# Tuning a minibinder against a bacterial methyltransferase

The target is demethylmenaquinone methyltransferase / 2-methoxy-6-polyprenyl-1,4-benzoquinol methylase from Prolixibacteraceae.

Target sequence: MVESGIFYSTVIDPVLAGMRKRIARQINPGEKVLDVACGTGAQVFEMAKTAREVVGADLSESMYKKALKTLKKKKPGNVSFCLCDATEKLKFNNKEFDVATMSLALHQFPPEMHETILSEMKRVARKIIIIDYAFPLPKNITGTGSKVAEFFAGREHHRNFKRYMRLGGLPALLAANNLRIKNQVFFAQGAFHLVECTA

Starting binder: MSKKEKKIKKLEADLKELKEMKKEDVEDMEEEYKKYKEKRKKLKSKKEKEKLDEEYNQSLSLRNFMIAKYDKEIEETKEEIKKLKQ

Predicted structure:
Amino acid sequence: MVESGIFYSTVIDPVLAGMRKRIARQINPGEKVLDVACGTGAQVFEMAKTAREVVGADLSESMYKKALKTLKKKKPGNVSFCLCDATEKLKFNNKEFDVATMSLALHQFPPEMHETILSEMKRVARKIIIIDYAFPLPKNITGTGSKVAEFFAGREHHRNFKRYMRLGGLPALLAANNLRIKNQVFFAQGAFHLVECTA
Amino acid sequence: MSKKEKKIKKLEADLKELKEMKKEDVEDMEEEYKKYKEKRKKLKSKKEKEKLDEEYNQSLSLRNFMIAKYDKEIEETKEEIKKLKQ
């Protein structure tokens, strides 16, 4: 994730911290959770406070190494990481997880990969929880800030973000993949939403 | 098609995409201005109007920043195409 220093520290960081807690509140004790595109594992560690077990999956070797470094330092007994590509078949059994989560990642993938990612999350988990940019983005400072942040994230990230929005965002993608929304909550003045869905 | 021709074709597609994205964001700026004016007209308090003005001006500043970057990337892409066609 790319940022400009002042904008990231004053706008993005507080929103990211709130997102992690919002997803974690959806996790019940006793549940096994997969976090897809987990990055350095911040979300994984937050959910591990409640869940029975949390697995973080990411395709980036550099993110994986950073996640393992944090794991070695924190030593939670119920966390593991997988260097796994969610745009291909994951090495997990059908319905192995109670919940699969993904935060601020789906809009970054080329649209050609959306179906595979969602299909694999649907295969391996009973319930899916996604946080991403809301559709449409609100006409306010947080909506504008989100566009600016994604613009400066780089041309490919910005292209994928624009294509995500042109397709109708998460609501359109879930409908196209036969995922039913059970709950939806908007936050950060409408710039983001948390969506719980099932097949 | 040669490697040079394939690169030119890709850059021309990129240029078209950049221009369309800029157009969309400029249209969003115009819509935001219209909504700002409408909301401001309905407010009765000077303090509320000043707060709305500050929020709008911050958004405008960020959007102007983005537009300037679009213009720079569009010009750079045009120059790269020109050099390849020489």

All structures and binding outcomes here are computed, not measured.

Candidate 1. What would you expect from D28->L in the binder's first helix and R63->M in its second? Prediction: likely weaker binding. D28 forms salt bridges with the target's K139 and K147, and R63 hydrogen-bonds to its T144. Neither hydrophobic replacement can make those bonds, though no reliable pose emerges to show which matters. The starting binder remains the working design.

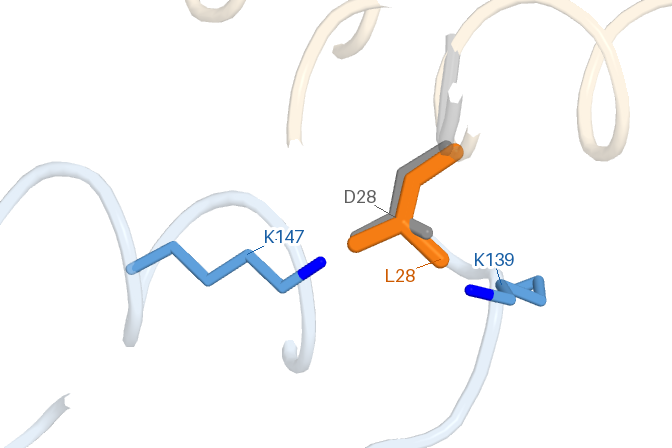
D28->L overlaid on the earlier pose near target K139 and K147, with the old side chain gray, the new orange and target residues blue. In every panel, a dashed line is a polar contact in that particular model; the discussion ignores those that don't recur across predictions.

Candidate 2. Were the binder to carry M21->F and M66->L, how would it fare? Prediction: likely better than the working design. F21 keeps contact with target K162 and adds R166, while L66 keeps target F151 and adds K147. Packing against these long side chains may outweigh losses elsewhere, including R63's hydrogen bond. Both changes are kept, their contributions unresolved.

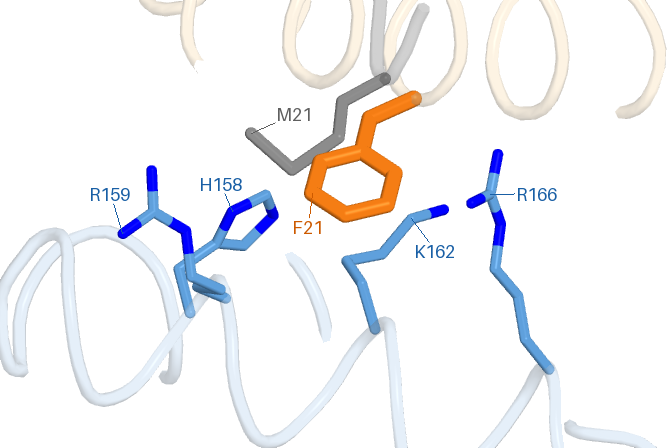
M21->F beside target H158, R159, K162 and R166.

Candidate 3. How would binding shift if the binder took on R63->A? Prediction: it would probably strengthen greatly. R63 now only grazes target T144, as does alanine, but binder D14, F21 and L66 gain contacts with target R155, H158 and V148, respectively. Removing a long, positive side chain may let the binder settle against this positive surface. A63 is kept.

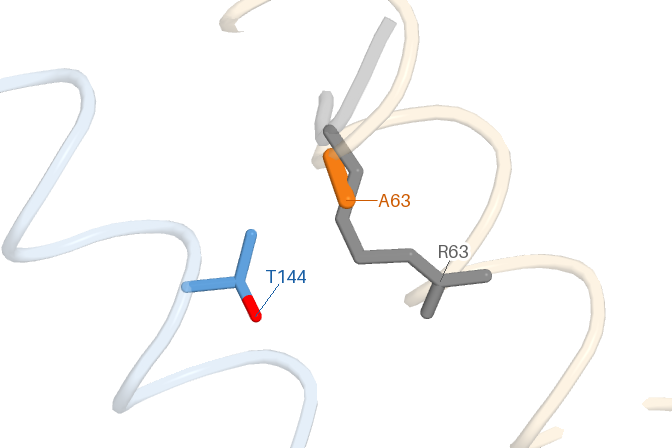
R63->A beside target T144.

Candidate 4. What does Y70->F in the binder's second helix mean for target engagement? Prediction: probably no change. Both rings rest against target F151 and H158. Tyrosine's hydrogen bond to H158 disappears, suggesting that the hydroxyl is dispensable here. The working design keeps Y70.

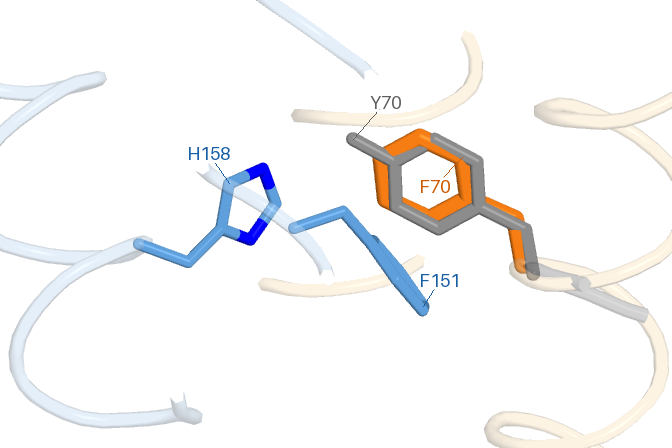
Y70->F beside target F151 and H158.

Candidate 5. What would you expect from E17->A in the binder's first helix? Prediction: roughly unchanged binding. Alanine gives up the packing and salt bridge with target R159, while binder E73 gains contact with target F151. The bridge may be worth little, or its loss may be offset. E17 stays.

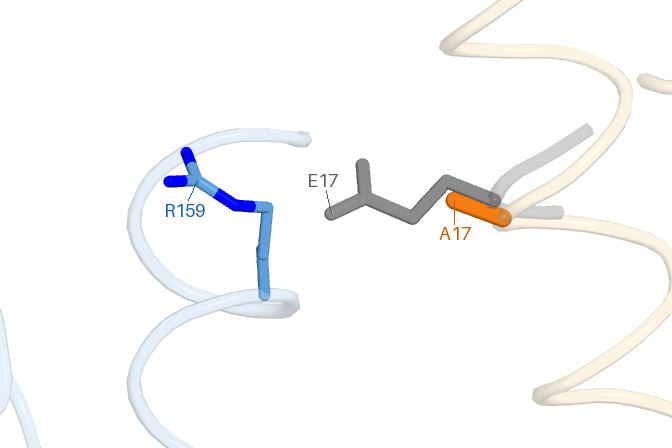
E17->A beside target R159.

Candidate 6. Were the binder to carry D25->W, how would it fare? Prediction: likely far worse than the working design. D25, on the first helix, pairs with target K162, and with tryptophan the binder cannot be placed reliably. Lost charge, added bulk or both could be responsible. D25 stays.

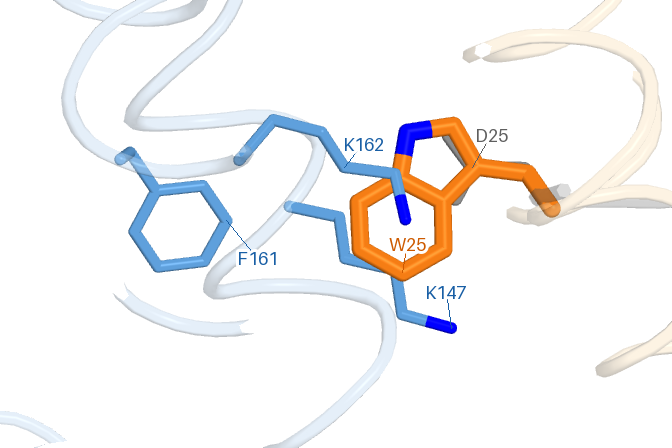
D25->W with target K147, F161 and K162.

Candidate 7. How would binding shift if the binder took on E17->R and E73->D? Prediction: it would likely weaken sharply. The two glutamates pair with target R159 and R155. After the changes the pose moves, R17 hydrogen-bonds to the backbone of target A153, and D73 finds no lasting partner. Reversing one charge and shortening another's reach plausibly disrupts the network, which also loses binder D14's salt bridges. Neither change is kept.

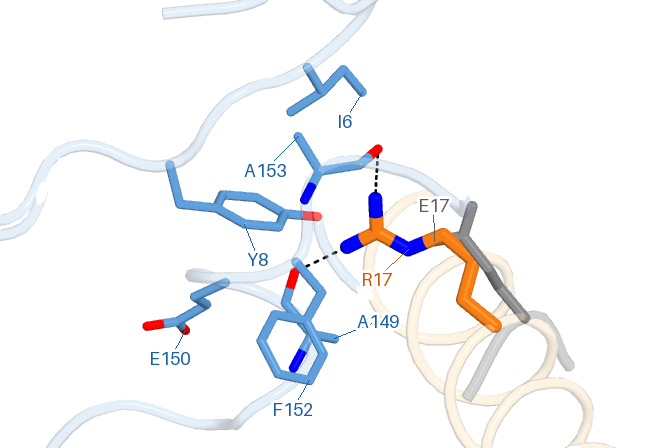
E17->R, with the old binder overlaid on the candidate's pose, near target E150, F152 and A153.

Candidate 8. What does the binder change A63->N mean for engagement? Prediction: probably no change. Asparagine sits against target T144 more fully than alanine, to no evident benefit. This suggests that the earlier gain came from shedding arginine's size or charge. A63 stays.

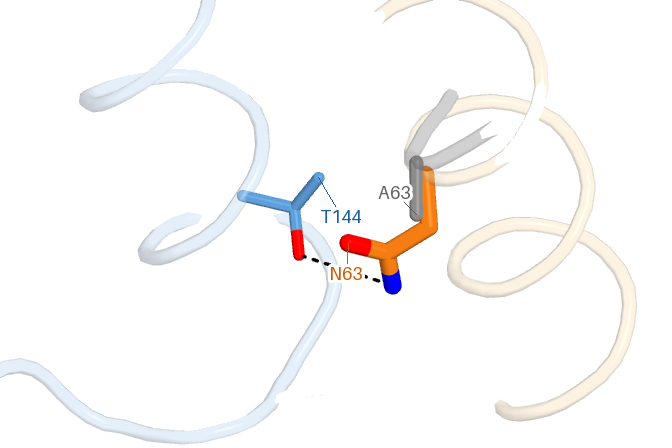
A63->N beside target T144.

Candidate 9. What would you expect from E17->L and E20->Y in the binder's first helix? Prediction: likely much weaker binding. Salt bridges to target R159 and R166 give way to simple packing, and binder F21 loses touch with R166. Since alanine is tolerated at 17, the cause may be Y20, leucine's bulk or losing two acids together. Both changes are dropped.

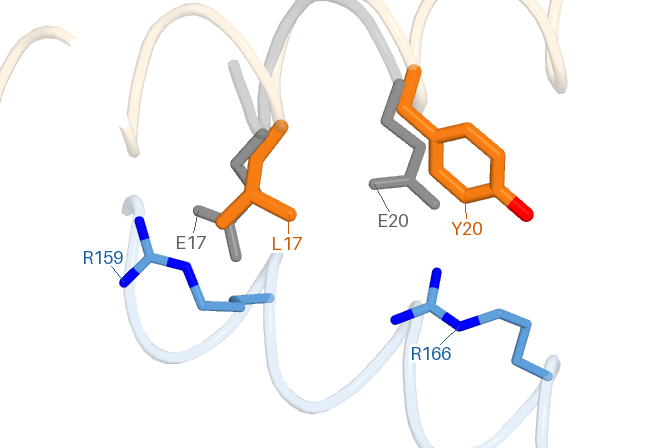
E17->L and E20->Y beside target R159 and R166.

Candidate 10. Were the binder to carry K4->R and K69->A, how would it fare? Prediction: likely better than the working design. Position 4 has no lasting target contact either way. On the second helix, A69 meets target F151 and F152 just as lysine does. A small, uncharged group may suit those rings better, though neither change is tested alone. Both are kept.

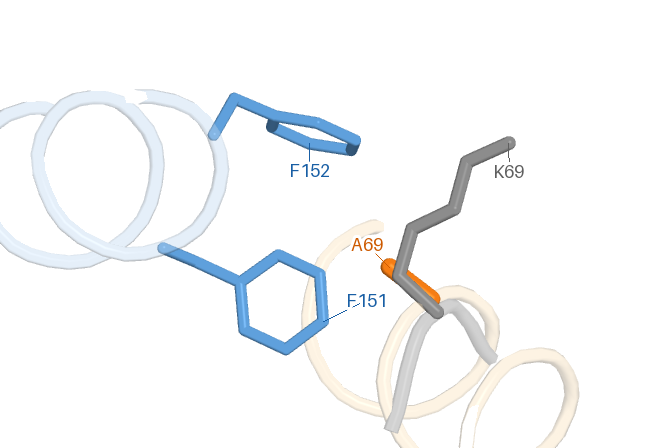
K69->A beside target F151 and F152.

Candidate 11. How would binding shift if the binder's second helix took on S59->F and L62->D? Prediction: it would likely weaken greatly. Position 59 trades target I141 for K139, which loses its contact with binder E31. D62 still touches target T144, but puts a charge where leucine packed. Either the bulk or the charge could be costly, and neither is kept.

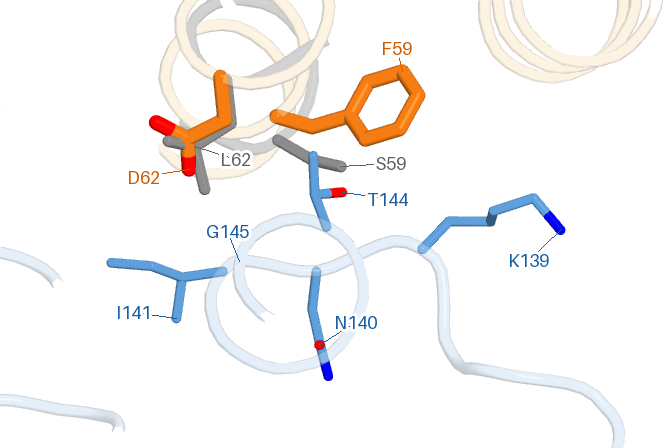
S59->F and L62->D near target K139, I141 and T144.

Candidate 12. What do the binder changes D14->L and F21->S mean for engagement? Prediction: probably no change. L14 still touches target R155 but loses the salt bridge to R159. Serine gives up most of F21's broad packing, yet hydrogen-bonds to target R166, which also pairs with binder E17. The new polar contacts may compensate. The working design stands.

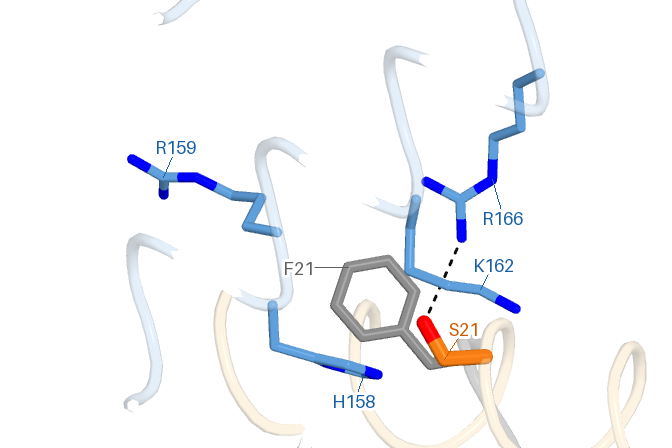
F21->S beside target H158, R159, K162 and R166.

Candidate 13. What would you expect from E31->D in the binder's first helix? Prediction: roughly unchanged binding. Both acids lie against target K139, so side-chain length seems to matter little here. E31 stays.

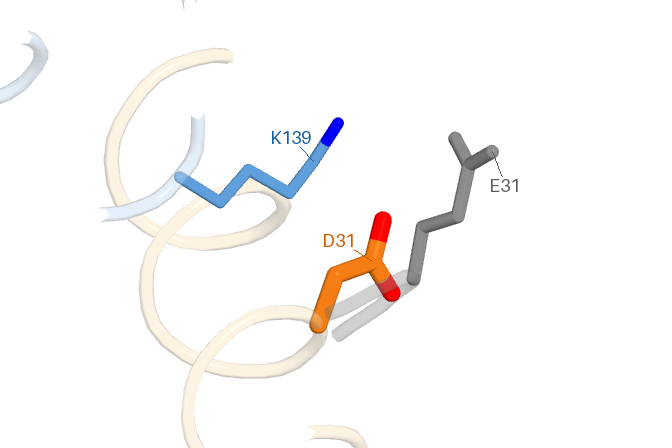
E31->D beside target K139.

Candidate 14. Were the binder to carry E17->V and Y70->F, how would it fare? Prediction: likely far worse than the working design. The binder sits differently, V17 loses the bridges to target R155 and R159, and F70 retains only packing with target H158. Y70->F and E17->A were each tolerated earlier, so valine's poor fit in helices, or the combined losses, may be responsible. Neither change is kept.

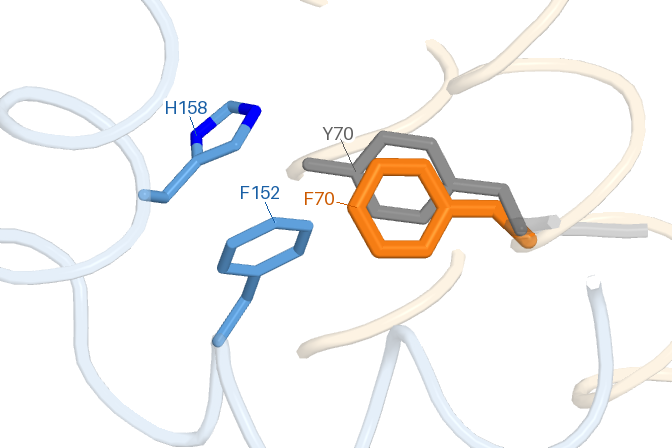
Y70->F, with the old binder overlaid on the candidate's pose, near target F152 and H158.

Candidate 15. How would binding shift if the binder took on D14->K and L62->R? Prediction: it would likely weaken. K14 loses the bridge to target R159 and brings a positive charge beside R155. R62 gains a hydrogen bond to the backbone of target I141, but repulsion may outweigh it. Both changes are dropped.

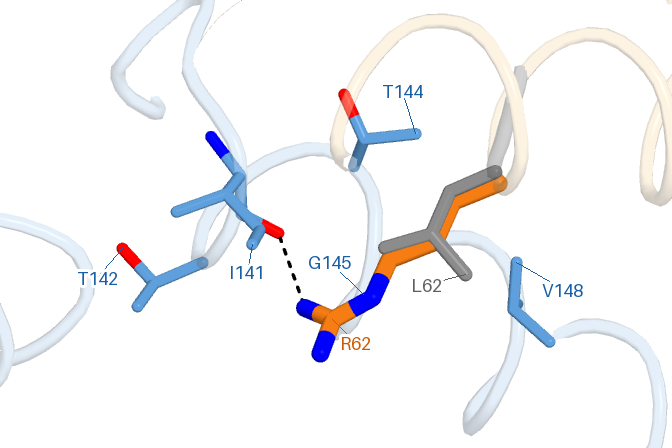
L62->R near target I141, T144 and V148.

Candidate 16. What do the binder changes F21->I and L62->V mean for engagement? Prediction: probably much weaker engagement. Isoleucine keeps target H158 and K162 but loses R159 and R166. Valine adds target V2 and I141 to T144, while binder E31, S59 and L66 all lose contacts. These smaller, beta-branched residues may disturb packing along both helices. Neither is kept.

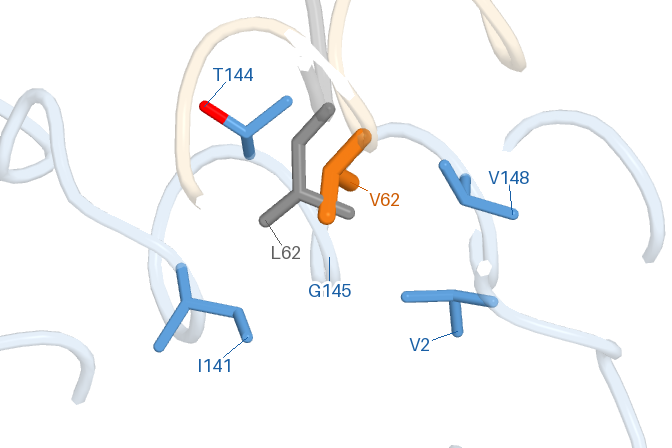
L62->V near target V2, I141 and T144.

Candidate 17. What would you expect from F21->W in the binder? Prediction: roughly unchanged binding. The larger ring still covers target H158, R159 and K162, and exchanges R166 for R155, apparently an even trade. F21 stays.

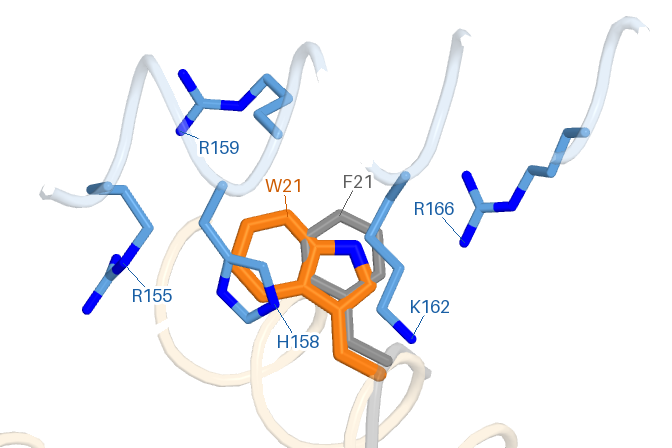
F21->W beside target R155, H158, R159, K162 and R166.

Candidate 18. Were the binder to carry L15->F, how would it fare? Prediction: likely on par with the working design. Neither side chain at this first-helix position keeps contact with the target, so the ring presumably has little to add. L15 stays.

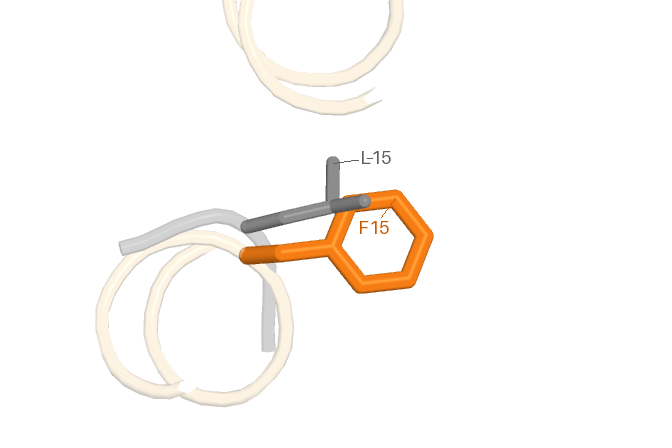
L15->F, with no target residue near enough to draw.

The best design overall is candidate 10, carrying K4->R, M21->F, R63->A, M66->L and K69->A. It is predicted to bind far better than the starting binder, with a confidently modelled interface.

Final binder: MSKREKKIKKLEADLKELKEFKKEDVEDMEEEYKKYKEKRKKLKSKKEKEKLDEEYNQSLSLANFLIAAYDKEIEETKEEIKKLKQ

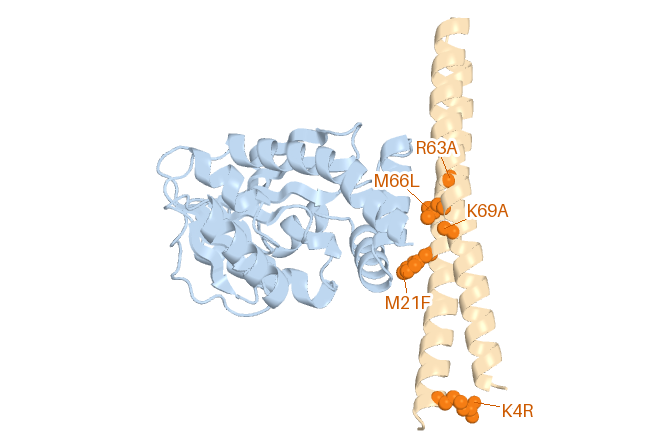
The final complex, with the target pale blue, the binder pale orange and side chains that differ from the start as orange spheres.

The predictions favor an acidic first helix facing the target's lysines and arginines. Binder D14, E17, E24, D25 and D28 supply salt bridges, joined by E73 from the second helix. An aromatic residue at binder position 21 suits the surface around target H158 and K162, although serine is tolerated alongside D14->L.

On the second helix, they favor hydrophobic packing from L62, F65, L66 and the ring at 70 against target T144, V148, F151 and F152. Position 63 does best with a small, neutral side chain, and alanine appears to suit 69. They disfavor designs that add positive charge at the interface, remove neighboring acids together or put tryptophan at 25. Replacing L62 also warrants caution, since every pair of changes that does so is predicted to bind less well.